The surface this binder covers is the open face of a small β-sheet, with greasy and charged side chains side by side, bordered by loops and by the start of the chain's tail. It belongs to the small ribosomal subunit protein bS6 from bacteria. The binder is a 70-residue minibinder that lays its last helix across the strands and reaches the edges with loops. Both the structures and the outcomes below are computed, not measured: each verdict on binding is a prediction drawn from a score on a modelled interface.

Target sequence: MALFEHVLLLKQDLSSTDLSSELKNHEDTLKELHGNVVYKESWGLRNLAYPIKENKKAFYEFMNIEMPQENISQLNSKLNLNENVIRYLSIKVKSFGETPTLMNREKE

Starting binder sequence: QSLLKKIMEAVEKSPDPFSDKEIYKGISPKSAEQIVKEAAEAGFEVEIPKSPAQAQLIFLILKRRGFLNQ

Predicted structure:
Amino acid sequence: MALFEHVLLLKQDLSSTDLSSELKNHEDTLKELHGNVVYKESWGLRNLAYPIKENKKAFYEFMNIEMPQENISQLNSKLNLNENVIRYLSIKVKSFGETPTLMNREKE
Amino acid sequence: QSLLKKIMEAVEKSPDPFSDKEIYKGISPKSAEQIVKEAAEAGFEVEIPKSPAQAQLIFLILKRRGFLNQ
Repeated sequence: MALFEHVLLLKQDLSSTDLSSELKNHEDTLKELHGNVVYKESWGLRNLAYPIKENKKAFYEFMNIEMPQENISQLNSKLNLNENVIRYLSIKVKSFGETPTLMNREKE
Repeated sequence: QSLLKKIMEAVEKSPDPFSDKEIYKGISPKSAEQIVKEAAEAGFEVEIPKSPAQAQLIFLILKRRGFLNQ
């Protein structure tokens, strides 16, 4: 099992229901790949410095995930085929951070 | 000194790091390689970003994690 700090950017025109369904589908995909979402937080709909696939804004969804490292490429392949996901990133970490974030709290 | 540390200082000072073009306008393929190397030395394994926008996602995660505060 490897640990990742993971973020999805989703199309600006998703309804709250569609966004919830996409996140549910993503969690189900992680379970199929023998992974798990340990923690998640929404960063909200944010302006982008440059448009991505004609979106000037995106929903940012941050997750702490664990999964077998050998399955990350299969996760990425599924994300590349998802028309509602316009960008994603995963950073492998030794442990999840517990410090305050710019997204939810002031820096201490 | 550390390129990544200087970038993260700019991210922490930015009023809107999500849309602040100044943070990543100067990122080149060579500086992207250096950023990835420095991130790995700090315990973060990332792929070399293919664009300034992808590099920005790295910085946002590091900010969320409190990179400058450990």

The starting binder is the first parent sequence. Each candidate is compared with the current parent and replaces it only if it ranks better.

## F18L

The binder's F18 sits in a loop before helix 2, against the target's W43, R46, Y60 and M103. The mutation F18L keeps the side chain greasy but removes the aromatic ring. Is a smaller apolar residue enough here?

Result: the candidate ranks far worse, and the parent sequence stays. The model settles on no trustworthy placement, so L18's contacts cannot be read. A likely reason is that leucine lacks the flat ring that suits aromatic neighbours such as W43 and Y60.

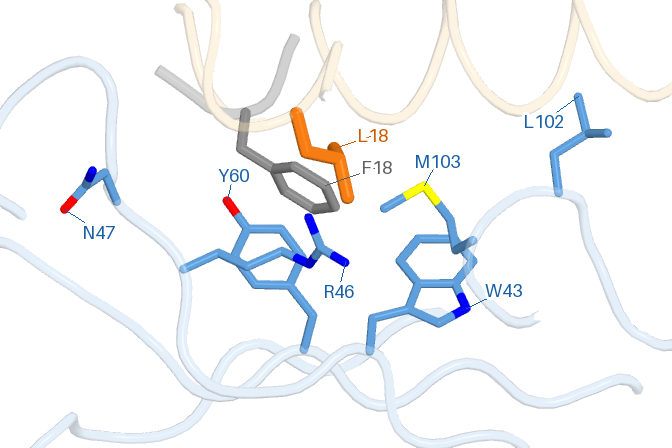
Close-up of F18L, with the old side chain gray, the new one orange and the target's W43, R46, N47, Y60, L102 and M103 blue. The close-ups each come from a single predicted structure, whose polar contacts are dashed; only those that persist from model to model count as bonds in the text.

## S51N with R64I

Two mutations come together. The binder's S51, in the loop before helix 4, only grazes the target's R87. R64, on helix 4, forms a salt bridge with the target's E41 and lies against W43, F62, T101 and M103. S51N swaps one small polar residue for another; R64I trades a long charged side chain for a greasy one. Can apolar contact make up for the lost charge?

Result: by the model, this candidate is far less likely to bind, and it is not carried forward. No reliable pose remains to inspect. Isoleucine cannot pair with E41's negative charge, which probably hurts, but the two mutations are not separated here.

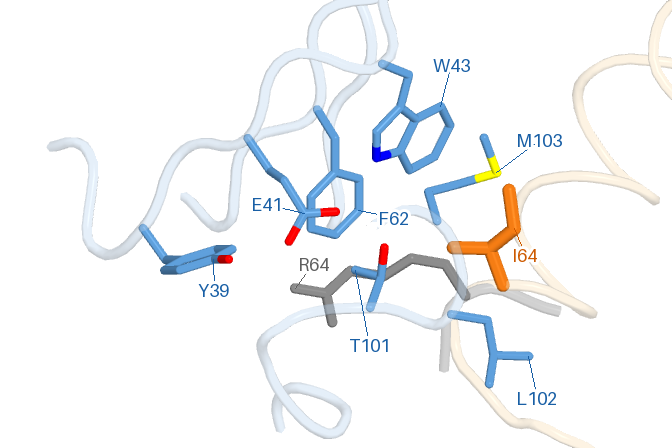
Close-up of R64I, with the target's Y39, E41, W43, F62, T101, L102 and M103.

## L68V

The binder's L68 lies in the loop near the end of the chain and holds no steady contact with the target. L68V shortens it slightly and keeps it greasy. Does a quiet position tolerate so mild a change?

Result: there is a large predicted loss, and the parent sequence is kept. The model offers no dependable pose for V68. Since L68 has no lasting contact to lose, the contacts do not explain this outcome.

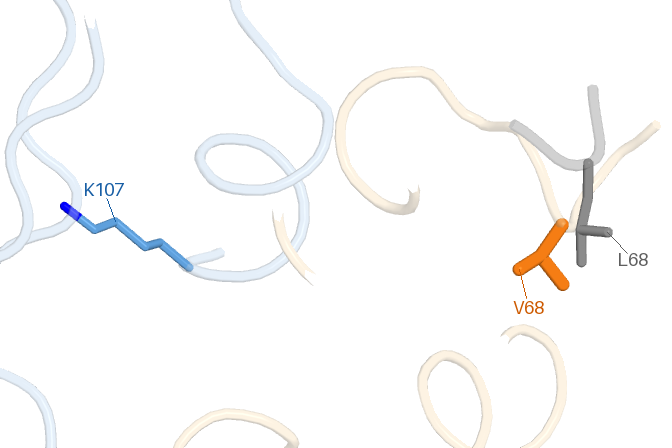
Close-up of L68V, with the target's K107.

## F18W

Back to the binder's F18, still against the target's W43, R46, Y60 and M103. F18W keeps an aromatic ring and makes it larger. Does more surface mean more grip?

Result: predicted binding is far weaker, so F18 remains. Again the modelled complex is too uncertain to give contacts. Tryptophan keeps the aromatic character, so its extra bulk is the likelier problem: the site may have no room for it.

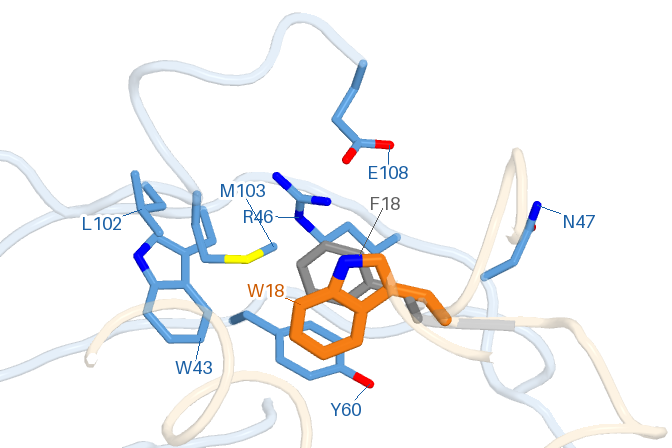
Close-up of F18W, with the target's W43, R46, N47, Y60, L102, M103 and E108.

## I48N

The binder's I48 sits in the loop between F44 and helix 4, with no steady contact to the target. I48N replaces a greasy side chain with a polar one. What can a mutation do where nothing is being touched?

Result: the candidate ranks far better and becomes the new parent sequence. Yet N48 makes no steady contact either, and elsewhere K21 loses its contact with the target's Y50. The contacts therefore do not account for the predicted gain. One possibility is that a polar residue simply suits an exposed loop better than isoleucine does.

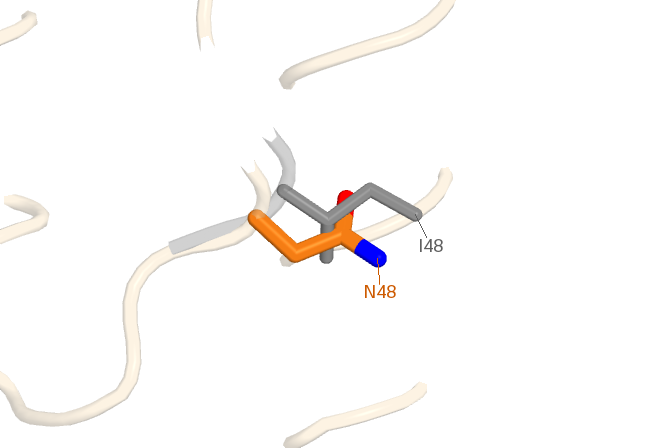
Close-up of I48N, where no target residue is close enough to be drawn.

## F18Y with Q56N

In the new parent, the binder's F18 still rests on the target's W43, R46, Y60 and M103, while Q56 on helix 4 hydrogen-bonds to Y60. F18Y adds a hydroxyl to the ring; Q56N shortens the side chain but keeps its amide. Do two such conservative mutations pass unnoticed?

Result: they do not, for the pair ranks far worse and the parent sequence stands. The pose is too doubtful to show what Y18 or N56 touches. Asparagine may be too short to reach Y60 as glutamine does, but this candidate cannot say which mutation does the harm.

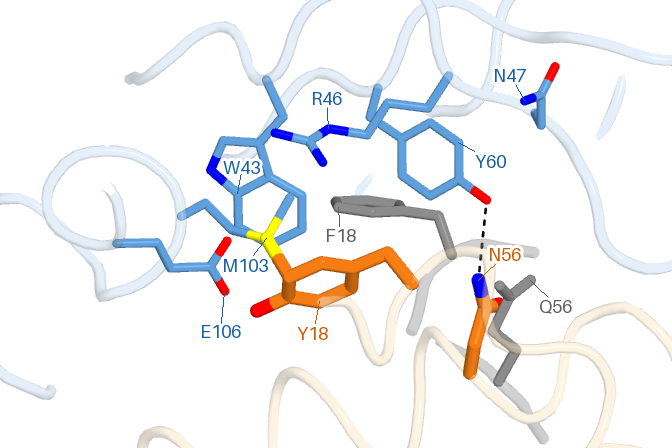
Close-up of F18Y and Q56N, with the target's W43, R46, N47, Y60, M103 and E106.

## F18Y

Now the tyrosine comes alone. The binder's F18 touches the target's W43, R46, Y60 and M103, and the only change is one added hydroxyl. Is that enough to matter?

Result: by the model, binding is again far less likely, and F18 is retained. This time there are contacts to read. Y18 keeps only Y60, losing W43, R46 and M103. Nearby, R64 gives up its salt bridge with E41 and its contact with M103, gaining contact with G97 and a hydrogen bond to the backbone of E98. The polar hydroxyl probably sits poorly in a spot that favours a plain apolar ring.

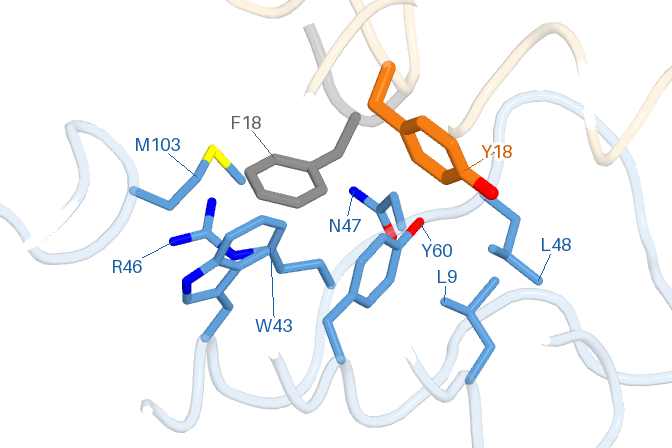
Close-up of F18Y, with the target's L9, W43, R46, N47, L48, Y60 and M103.

## S19N with L57Q

The binder's S19, next to F18, touches the target's N47. L57, on helix 4, lies against V7, L9, R87 and L89 on the sheet. S19N enlarges a small polar residue; L57Q puts an amide where a greasy side chain was. Will the sheet accept a polar group there?

Result: a large predicted loss follows, and neither mutation is kept. The model finds no convincing arrangement for the pair. Glutamine is a poor match for V7, L9 and L89, which are all apolar, so L57Q is a plausible culprit, though S19N is not ruled out.

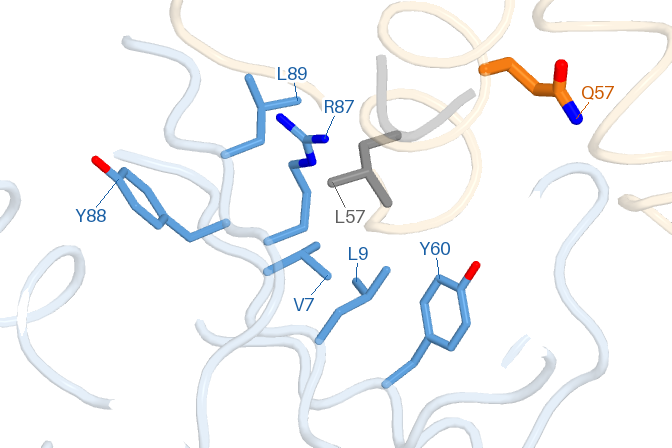
Close-up of L57Q, the variant laid onto the earlier design's pose, with the target's V7, L9, Y60, R87, Y88 and L89.

## F18Q

Once more the binder's F18, beside the target's W43, R46, Y60 and M103. F18Q removes the ring altogether and brings a polar amide. Could hydrogen bonding replace aromatic contact?

Result: the candidate ranks far worse, leaving the parent sequence as it was. No contacts can be assigned to Q18 with confidence. Glutamine is neither aromatic nor greasy, so it probably offers little to W43 and Y60.

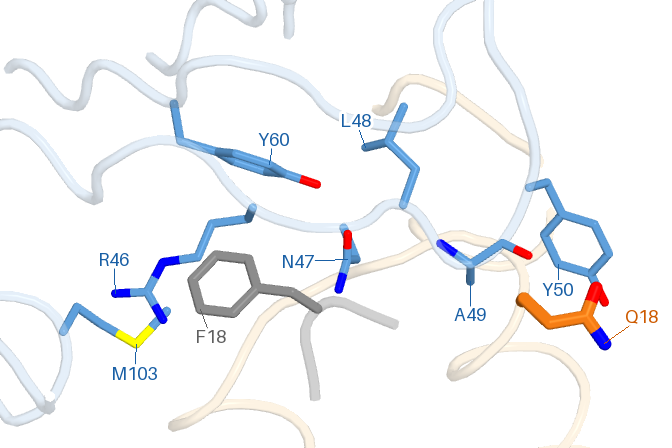
Close-up of F18Q, the variant laid onto the earlier design's pose, with the target's R46, N47, L48, A49, Y50, Y60 and M103.

## K25G with E47Q

The binder's K25, on helix 2, and E47, in the loop beside N48, both lack steady contact with the target. K25G removes a whole charged side chain; E47Q turns a negative charge into a neutral amide of nearly the same size. Can either find something to do?

Result: predicted binding is stronger, and both mutations enter the parent sequence. G25 still touches nothing steadily. Q47 now meets the target's F4, I72, S90 and K92, and hydrogen-bonds to Q69; its backbone bonds to N76 and to the backbone of S90. V46 loses I91. An uncharged amide may suit this partly polar patch, but the share owed to K25G is unknown.

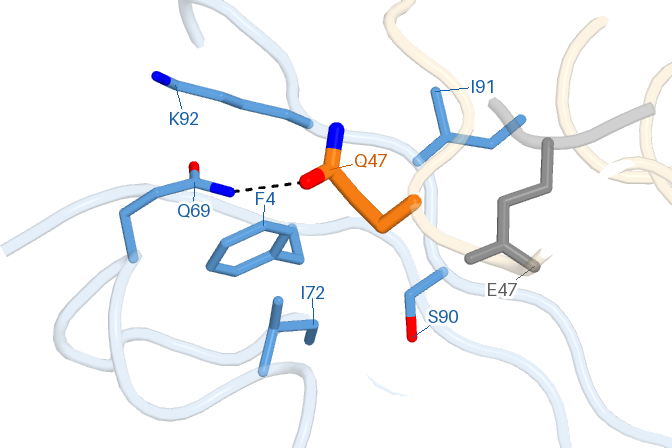
Close-up of E47Q, the old binder laid onto the new pose, with the target's F4, Q69, I72, S90, I91 and K92.

## S19A

In this parent the binder's S19 touches the target's N47 and L48. S19A removes its hydroxyl and leaves a small side chain. Was the hydroxyl earning its place?

Result: the candidate ranks about level with the parent sequence, which is kept. A19 touches the same two residues, while I61 on helix 4 loses its contact with L89. No hydrogen bond from S19 is seen in the parent, so the hydroxyl probably contributes little.

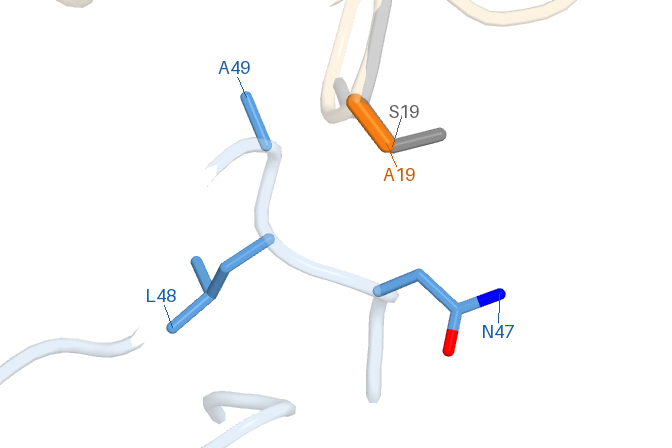
Close-up of S19A, with the target's N47, L48 and A49.

## K63L

The binder's K63, on helix 4, lies against the target's M103. K63L drops the positive charge for a greasy side chain. Does methionine prefer leucine?

Result: there is no real predicted difference, so K63 stays. L63 touches M103 just as the lysine does. The carbon chain of either residue can probably serve as a neighbour for methionine.

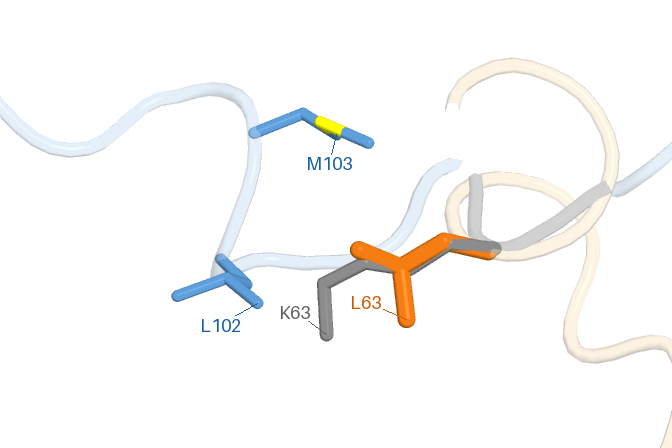
Close-up of K63L, with the target's L102 and M103.

## S51L

The binder's S51, in the loop leading to helix 4, now has no steady contact with the target. S51L replaces a small polar residue with a large greasy one. Is there contact to be won?

Result: by the model, the candidate is far less likely to bind, and it is set aside. Where L51 would sit remains unclear. Contacts cannot explain the loss; a bulky apolar side chain may simply be unwelcome in this loop.

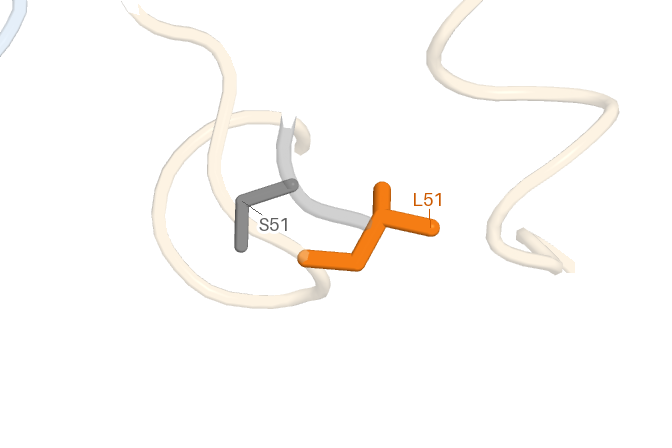
Close-up of S51L, where no target residue is close enough to be drawn.

## S19T with N48Q

The binder's S19 still touches the target's N47 and L48. N48 has contacts in this parent: it hydrogen-bonds to the backbone of Y88 and S90 and lies against Y88 and L89. S19T adds a methyl group; N48Q lengthens the amide side chain. Is the same chemistry at a new length good enough?

Result: the pair ranks far worse, and the parent sequence holds. The model cannot place either new residue reliably. The longer glutamine may not fit N48's bonding positions, but S19T comes with it, so the blame stays undivided.

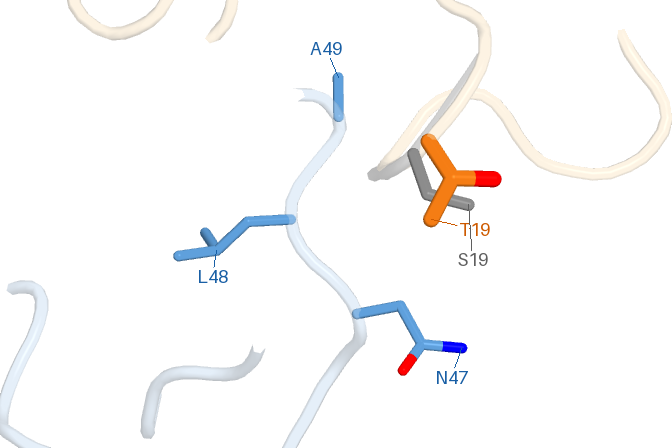
Close-up of S19T, with the target's N47, L48 and A49.

## Q47L

The binder's Q47 touches the target's F4, I72, S90 and K92, hydrogen-bonds to Q69, and uses its backbone to bond with N76 and S90. Q47L keeps a similar size but gives up the amide. Is this patch greasy enough for leucine?

Result: predicted binding is far weaker, so Q47 remains. L47 keeps F4 and the backbone pairing with S90, but loses the rest. Elsewhere F44 gains I91, while E45 loses contact with K92, A53 its backbone bond to R87, and Q54 its bond to the backbone of Y88. Leucine cannot hydrogen-bond to Q69 through its side chain, which probably matters.

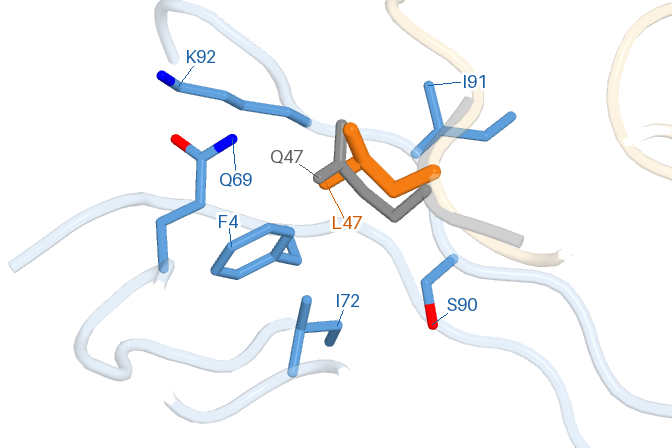
Close-up of Q47L, with the target's F4, Q69, I72, S90, I91 and K92.

## S19A with P49A

The binder's S19 touches the target's N47 and L48, and P49, just after N48, only brushes N76. S19A returns, now joined by P49A, which replaces a rigid residue with a small flexible one. Does the loop need its proline?

Result: the candidate comes out roughly even, and the parent sequence is unchanged. A19 keeps N47 and L48, and A49 lightly meets L89 instead of N76. V46 gains I91, Q47 loses its backbone bond to N76, and I61 loses L89. Both old side chains are small and make modest contact, so little is probably at stake.

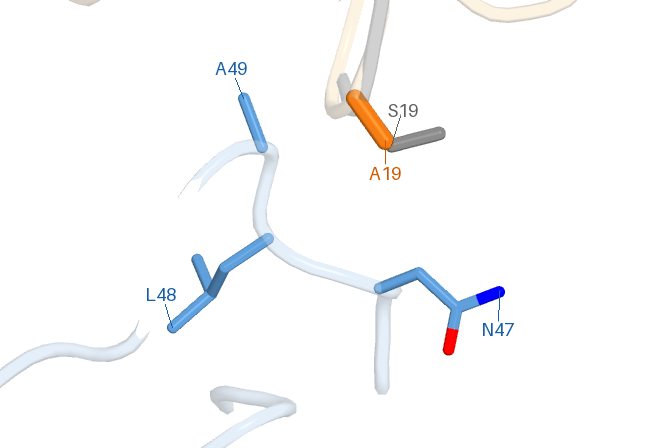
Close-up of S19A, with the target's N47, L48 and A49.

The overall best is therefore the parent sequence carrying I48N, K25G and E47Q, which ranks far better than the starting binder.

Final binder sequence: QSLLKKIMEAVEKSPDPFSDKEIYGGISPKSAEQIVKEAAEAGFEVQNPKSPAQAQLIFLILKRRGFLNQ

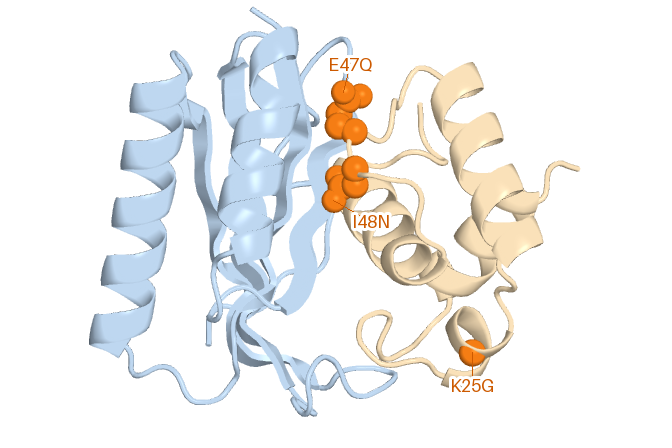
The whole final complex, target pale blue and binder pale orange, with the side chains that differ from the start as orange spheres.

## What this target wants from a binder

The predictions favor a phenylalanine at binder position 18, against the target's W43, R46 and Y60. Leucine, tryptophan, tyrosine and glutamine all rank far worse, so the site seems to want an apolar ring of just that size.

On helix 4, they favor greasy residues at L57, I58, L60 and I61 facing the sheet, and arginines at R64 and R65 to pair with the target's E41 and E5. The evidence here is mostly the modelled contacts: L57 and R64 are changed only alongside other mutations, and the others are not tested.

Along the sheet's edge, position 47 favors a neutral amide that can bond to Q69, and leucine is a poor substitute. Asparagine at 48 is far better than isoleucine, though glutamine there is tested only together with S19T.

Positions 19 and 63 are more forgiving: alanine at 19 and leucine at 63 change little. The mutations to avoid are any of the tried replacements for F18, leucine at 51, and valine at 68, even though the contacts do not explain the last two.